The starting design is a 64-residue minibinder that lays two helices against a peroxiredoxin family protein from Sulfuricurvum sp.

Target sequence: MSRLEEWKSAPWFKMRSFQGDDINLDAYRGRYVLLSFYRYASCPFCNLRVHESIQKNDYFRSLGLEMIAVFQSPDDKLAEYVGKQPLNYPIIGDPDLQLYRLYRVETSWIGLLKAFLFRPHKILTSVFLRGFFPGSIENEIQRLPADFLINPQGKIEIAYYGKDIGDHIAYETIENVLRNDIIES

Starting design: MTRDELIKFMALKHQAAQMKYGAAHERARENGAPEEVHERIAAGFLREHLRLSRQFFRELRELQ

The two are predicted to dock like this:
Amino acid sequence: MSRLEEWKSAPWFKMRSFQGDDINLDAYRGRYVLLSFYRYASCPFCNLRVHESIQKNDYFRSLGLEMIAVFQSPDDKLAEYVGKQPLNYPIIGDPDLQLYRLYRVETSWIGLLKAFLFRPHKILTSVFLRGFFPGSIENEIQRLPADFLINPQGKIEIAYYGKDIGDHIAYETIENVLRNDIIES
Amino acid sequence: MTRDELIKFMALKHQAAQMKYGAAHERARENGAPEEVHERIAAGFLREHLRLSRQFFRELRELQ
Repeated sequence: MSRLEEWKSAPWFKMRSFQGDDINLDAYRGRYVLLSFYRYASCPFCNLRVHESIQKNDYFRSLGLEMIAVFQSPDDKLAEYVGKQPLNYPIIGDPDLQLYRLYRVETSWIGLLKAFLFRPHKILTSVFLRGFFPGSIENEIQRLPADFLINPQGKIEIAYYGKDIGDHIAYETIENVLRNDIIES
Repeated sequence: MTRDELIKFMALKHQAAQMKYGAAHERARENGAPEEVHERIAAGFLREHLRLSRQFFRELRELQ
């Protein structure tokens, strides 16, 4: 199945977040949405990225962006690992991989290996500095991340398919879109 | 061993190393170990990372 195309309607969904909220994509019309697909709840790379996103969330919300995270893990594993962080945006457990199939999120053994070969600093930061210890693995160990910037009209403005397990869209790329939209509006 | 099998094998070896040294680091933190212990664990991880990386590129070359 092919990747989703930019400037097409983002596939609709309604899911319940780990925090217990109903997340209906249509309810986000009028705001930007960053829909980020992660791996499993204990993944150190994922926990490092969530940690960074928590710190930036207030700033991005002031620019009109709402974040949503999706994990391959059920809610009990989210509670055991990434859910211990001071979450300030919704996280959806998708152990049946419904959203992963809907958004065509990919897997790759080379993408797993490349992160270990070329991103050792993220391992050192996540595991040894931040204490995000690897644990149980739910679903695909070789799951690659993906990020979709969905505009206020529900169209995918950016479809970012990660090239390795640590490769998410750059925050600067998102910021540039939001700031340019503010200037031109 | 094919190229794809080597890639999968080496990815799993790197994953196992991360889990091994992460667990050692967690136990050391729980035990209140001094900074020197944490530094040795991190150094051990880096040595294993280099060893596995050299193994991958050596074996990849031998497939050619």

All structures and binding effects described here come from computation, not measurement.

The site is largely nonpolar. On the binder's first helix, I7, K8, M10, A11 and L12 cover a helical patch formed by target W109, I110, L112 and L113. Binder H14, Q15 and Q18 gather around target F116, while H25, E26 and R29 meet F133 in a target loop. The second helix lies against target L117, P120, I123, L124 and F128. Each mutant is compared with the working design, the best one so far.

## K8W

Binder K8, which rests against target W109, becomes tryptophan. The substitution is predicted to be strongly deleterious and is dropped. The mutant cannot be placed reliably on the target, so its contacts are unknown. A rigid indole may not fit where the flexible lysine chain lies.

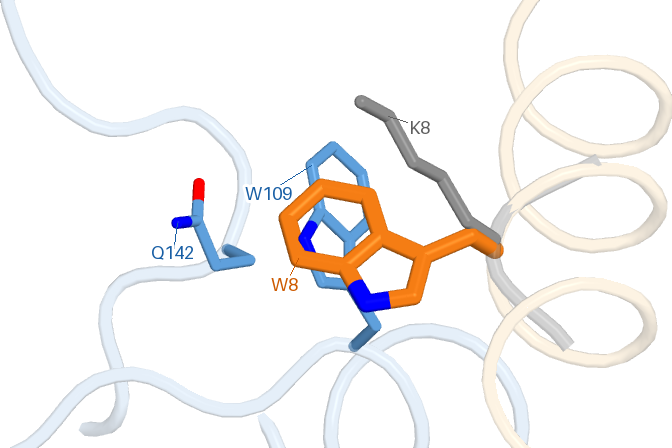
K8W overlaid on the earlier pose near target W109 and Q142, with the old side chain gray, the new one orange and target residues blue. Each close-up shows one of several predicted models, with close polar atoms joined by dashes; the discussion ignores those that don't recur across predictions.

## A11L

Leucine replaces binder A11, whose methyl group touches target L112 and L113. The modelled interaction gets much weaker, and alanine stays. No dependable pose emerges, but the likely problem is too little room between the helices for leucine.

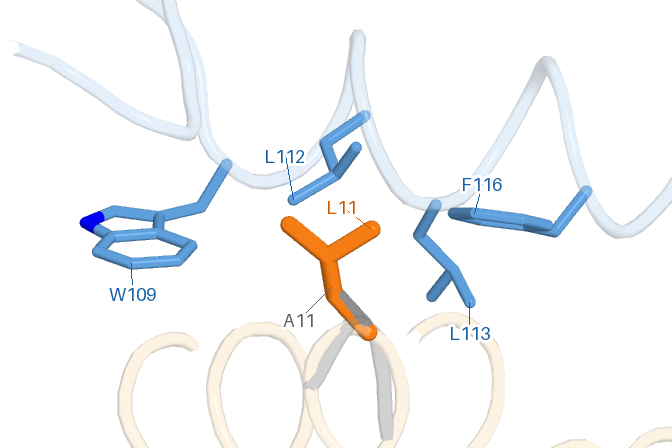
A11L overlaid on the earlier pose, with target W109, L112, L113 and F116.

## I7P

Binder I7 contacts target W109, I110 and L113, and is changed to proline. This is expected to hurt badly and is not kept. The binding geometry is uncertain. Proline lacks a backbone amide hydrogen and may distort the first helix while also removing nonpolar surface.

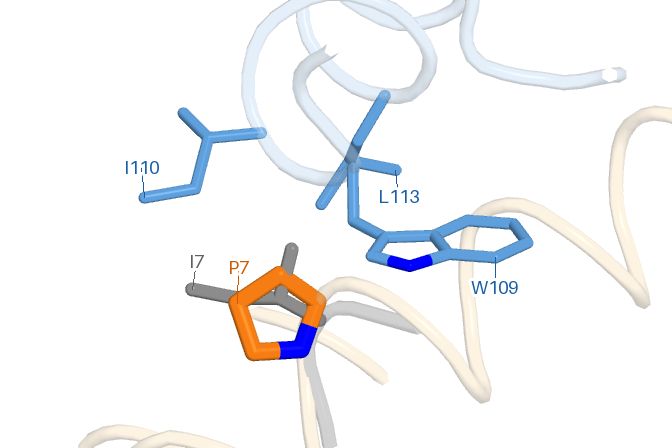
I7P beside target W109, I110 and L113.

## Q18L

Binder Q18, lying against target P44, F116 and I123, becomes leucine. The substitution is predicted to stabilize the complex and enters the working design. Leucine keeps only the F116 contact, while binder M19 gains one with target G135. The benefit may come from no longer partly burying a polar amide among nonpolar side chains.

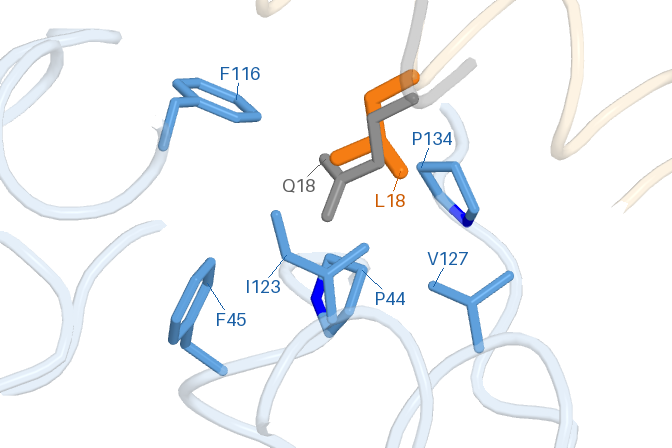
Q18L among target P44, F45, F116, I123, V127 and P134.

## Q15H

Histidine takes the place of binder Q15, which touches target F116 and I141. The predicted effect is neutral, so glutamine remains. Histidine holds both contacts and adds target I137. Target F133 gains binder A23 as a neighbour but loses H25 and R29, and these shifts may cancel out.

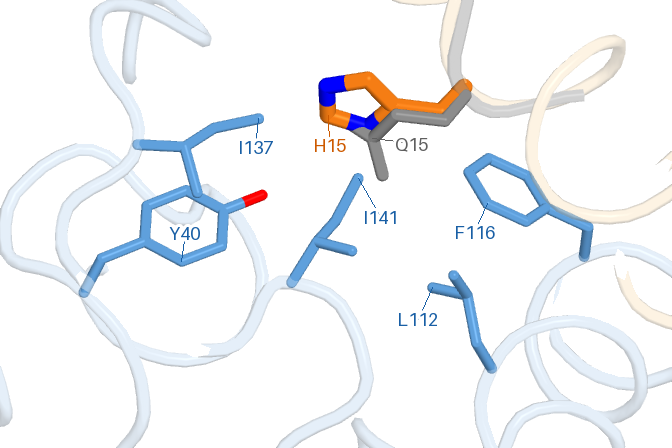
Q15H with target Y40, L112, F116, I137 and I141.

## S53L

On the binder's second helix, S53 only grazes target L117. Changing it to leucine is predicted to destabilize the complex severely, and serine is retained. Leucine does reach L117, but binder F57 loses that contact and binder H49 parts from target P120. The added bulk may wedge the second helix away from its seat.

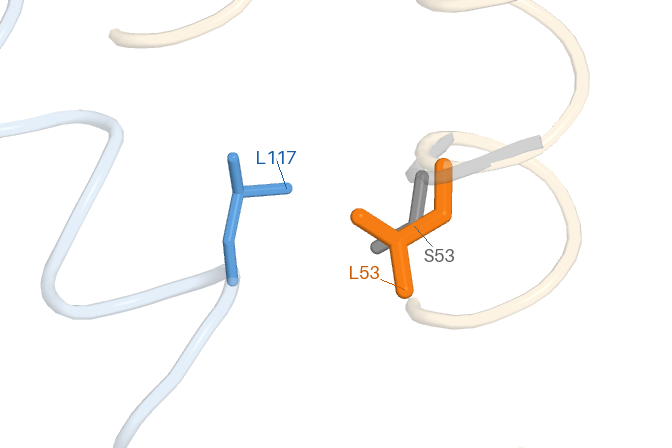
S53L next to target L117.

## A11V

This mutant puts valine at binder A11, against target L112 and L113. It is expected to hurt substantially and is set aside. Valine adds target W109 and binder Y21 reaches target F128, but binder L12 and H14 lose target W109 and L113, respectively. Together with A11L, this suggests a space too tight for much more than a methyl group.

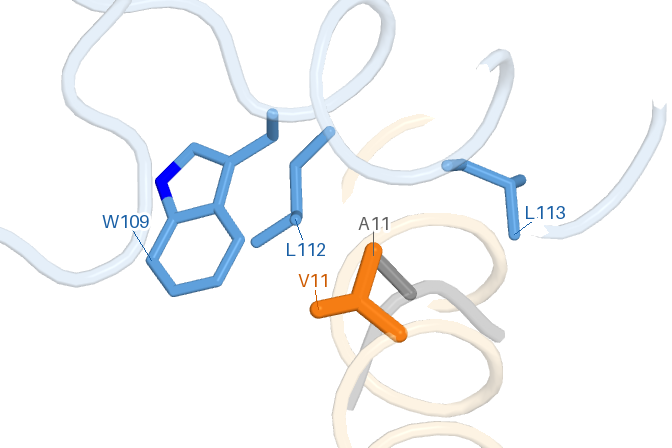
A11V facing target W109, L112 and L113.

## I7R

Binder I7, which touches target W109 and I110 in the working design, becomes arginine. A much weaker modelled interaction follows, so isoleucine stays. Arginine contacts I110 and L113 but not W109, and binder H14 loses target L113. A charged group probably suits this nonpolar patch poorly.

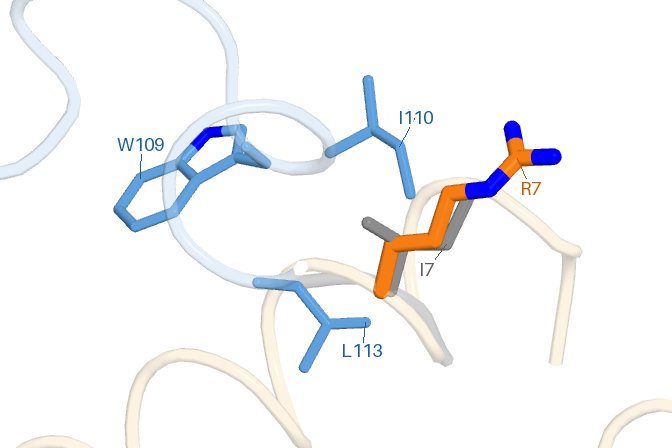
I7R with target W109, I110 and L113.

## S53T

Threonine replaces binder S53 at the fringe of target L117. The substitution is predicted to be neutral and is not carried forward. Threonine makes fuller contact with L117, while binder H49 loses target P120. The position apparently tolerates an extra methyl group, though not the bulk of leucine.

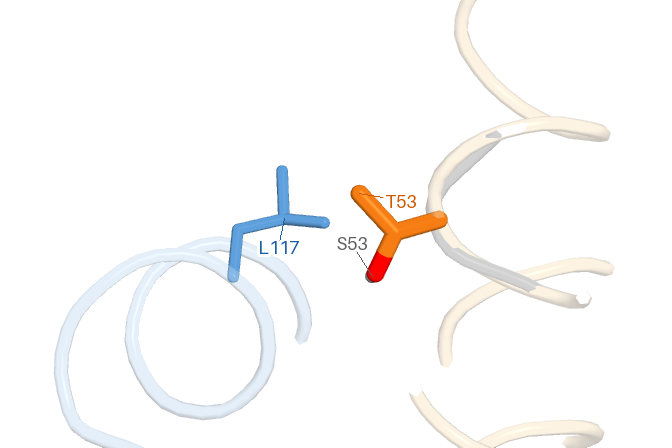
S53T beside target L117.

## I7M

Methionine is substituted for binder I7, next to target W109 and I110. The prediction is strongly deleterious, and the working design is unchanged. Like arginine, methionine touches I110 and L113 and misses W109. Binder H14 and H49 also lose target L113 and P120, respectively. Nonpolar character alone seems insufficient here, and isoleucine's branched shape probably matters.

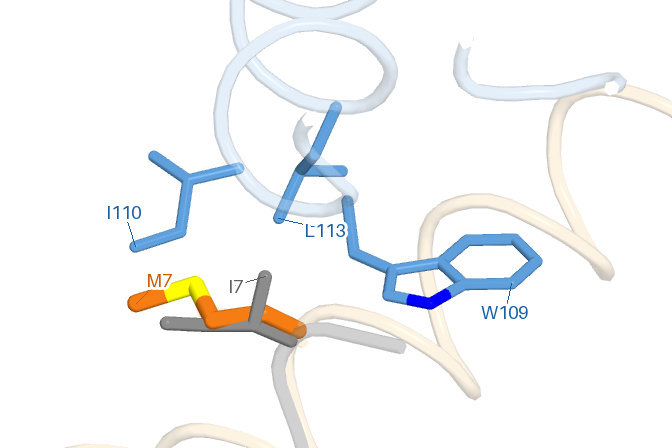
I7M against target W109, I110 and L113.

## E26R

Binder E26 lies against target F133, and arginine reverses its charge. This is expected to help, and R26 joins L18 in the working design. The F133 contact persists, and binder L18 picks up target P44. An aromatic face generally favors a cation over a carboxylate, which may explain the gain, although the contacts do not establish that geometry.

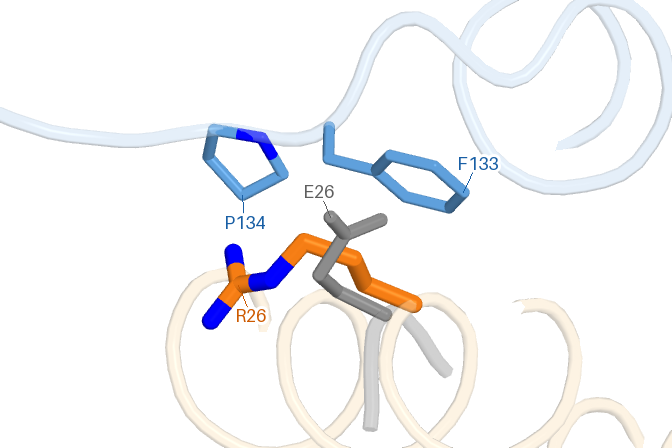
E26R near target F133 and P134.

## Q15L

Binder Q15, here hydrogen-bonded to target Y40 and touching F116 and I141, becomes leucine. The modelled interaction is about as strong as before, and glutamine is kept. Leucine retains only F116, and binder L18 loses target P44 and P134. Easier burial of a nonpolar side chain may offset these losses, and the hydrogen bond appears dispensable.

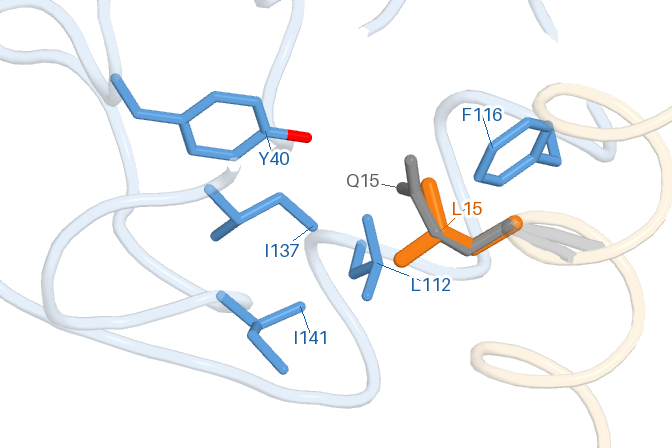
Q15L among target Y40, L112, F116, I137 and I141.

## H25A

Binder H25 touches target V127, F128 and F133 and hydrogen-bonds to the F128 backbone. Trimming it to alanine is predicted to be beneficial, and the working design takes on A25. Alanine still meets F128 and F133, without V127 or the hydrogen bond. The contacts do not explain the gain, which might reflect alanine's preference for helices or the cost of burying histidine.

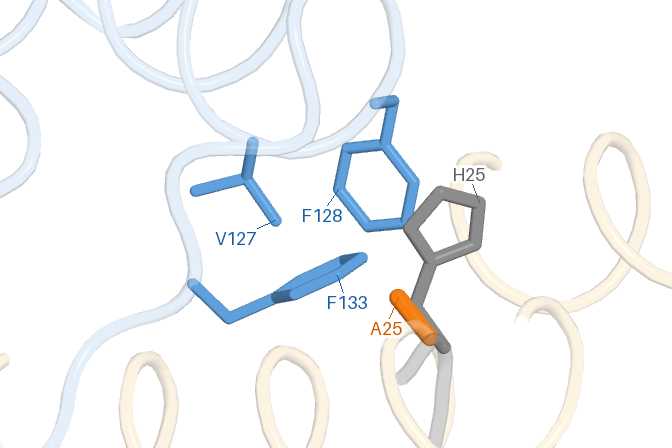
H25A with target V127, F128 and F133.

## L12M

Binder L12, a neighbour of target W109, is changed to methionine. The substitution is expected neither to help nor to hurt, so leucine stays. Methionine keeps W109 and extends to target I141, a gain perhaps balanced by the cost of ordering a more flexible chain.

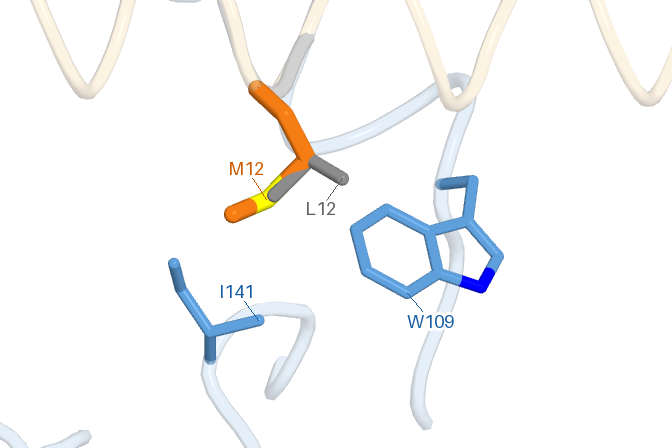
L12M beside target W109 and I141.

## F56W

Tryptophan replaces binder F56, which covers target L113 and L117 from the second helix. Predicted stability is essentially unchanged, and the mutant is not adopted. The larger ring keeps both contacts, but binder I7 loses L113 and binder F57 loses L117. It may simply take over surface that its neighbours covered.

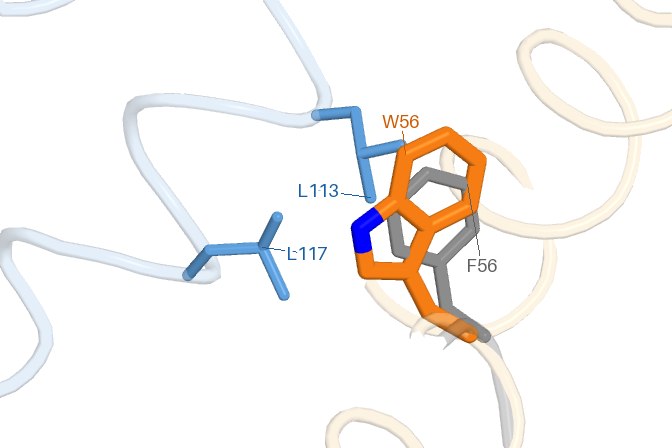
F56W against target L113 and L117.

## H14M

Binder H14, now touching only target F116, becomes methionine. This is predicted to be neutral, and histidine remains. Methionine preserves the contact, and binder H49 gains a hydrogen bond to the backbone of target L117. Either side chain seems to cover F116 adequately.

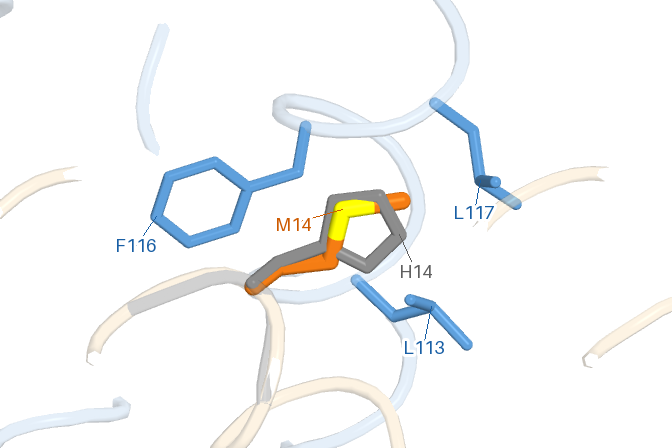
H14M with target L113, F116 and L117.

## The resulting design

The best design overall carries Q18L, E26R and H25A. Its interface is predicted with confidence, and its modelled interaction is much stronger than that of the starting design.

Final sequence: MTRDELIKFMALKHQAALMKYGAAARRARENGAPEEVHERIAAGFLREHLRLSRQFFRELRELQ

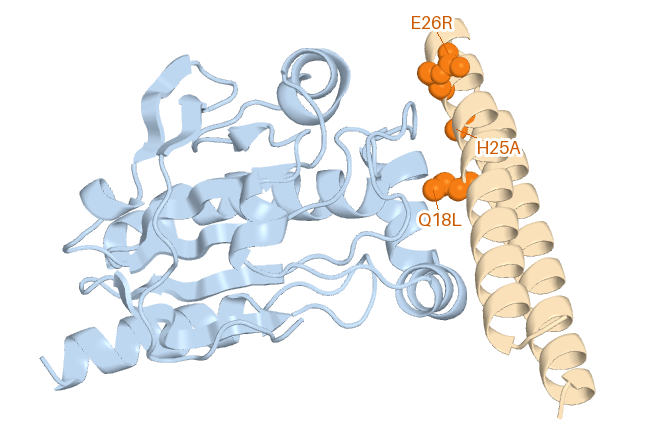
The whole final complex, with the target pale blue, the binder pale orange and the Q18L, E26R and H25A side chains as orange spheres.

## What the target wants

The predictions favor a close fit to the patch from target W109 to L113, with isoleucine at binder position 7, alanine at 11 and lysine rather than tryptophan at 8. Further along the first helix, they favor nonpolar leucine at 18 against target F116, small alanine at 25 against F128 and F133, and arginine over glutamate at 26 beside F133. On the second helix, position 53 is best kept small, as serine or threonine, while aromatic residues at 56 and 57 cover target L117. Binder F45, L46 and H49 also line the interface, but their preferences are untested.

Binder positions 12, 14, 15 and 56 accept the alternatives tried without predicted gain, so an added contact or hydrogen bond is a poor guide by itself. The predictions argue most strongly against proline, arginine or methionine at 7, tryptophan at 8, side chains larger than alanine at 11, and leucine-sized bulk at 53.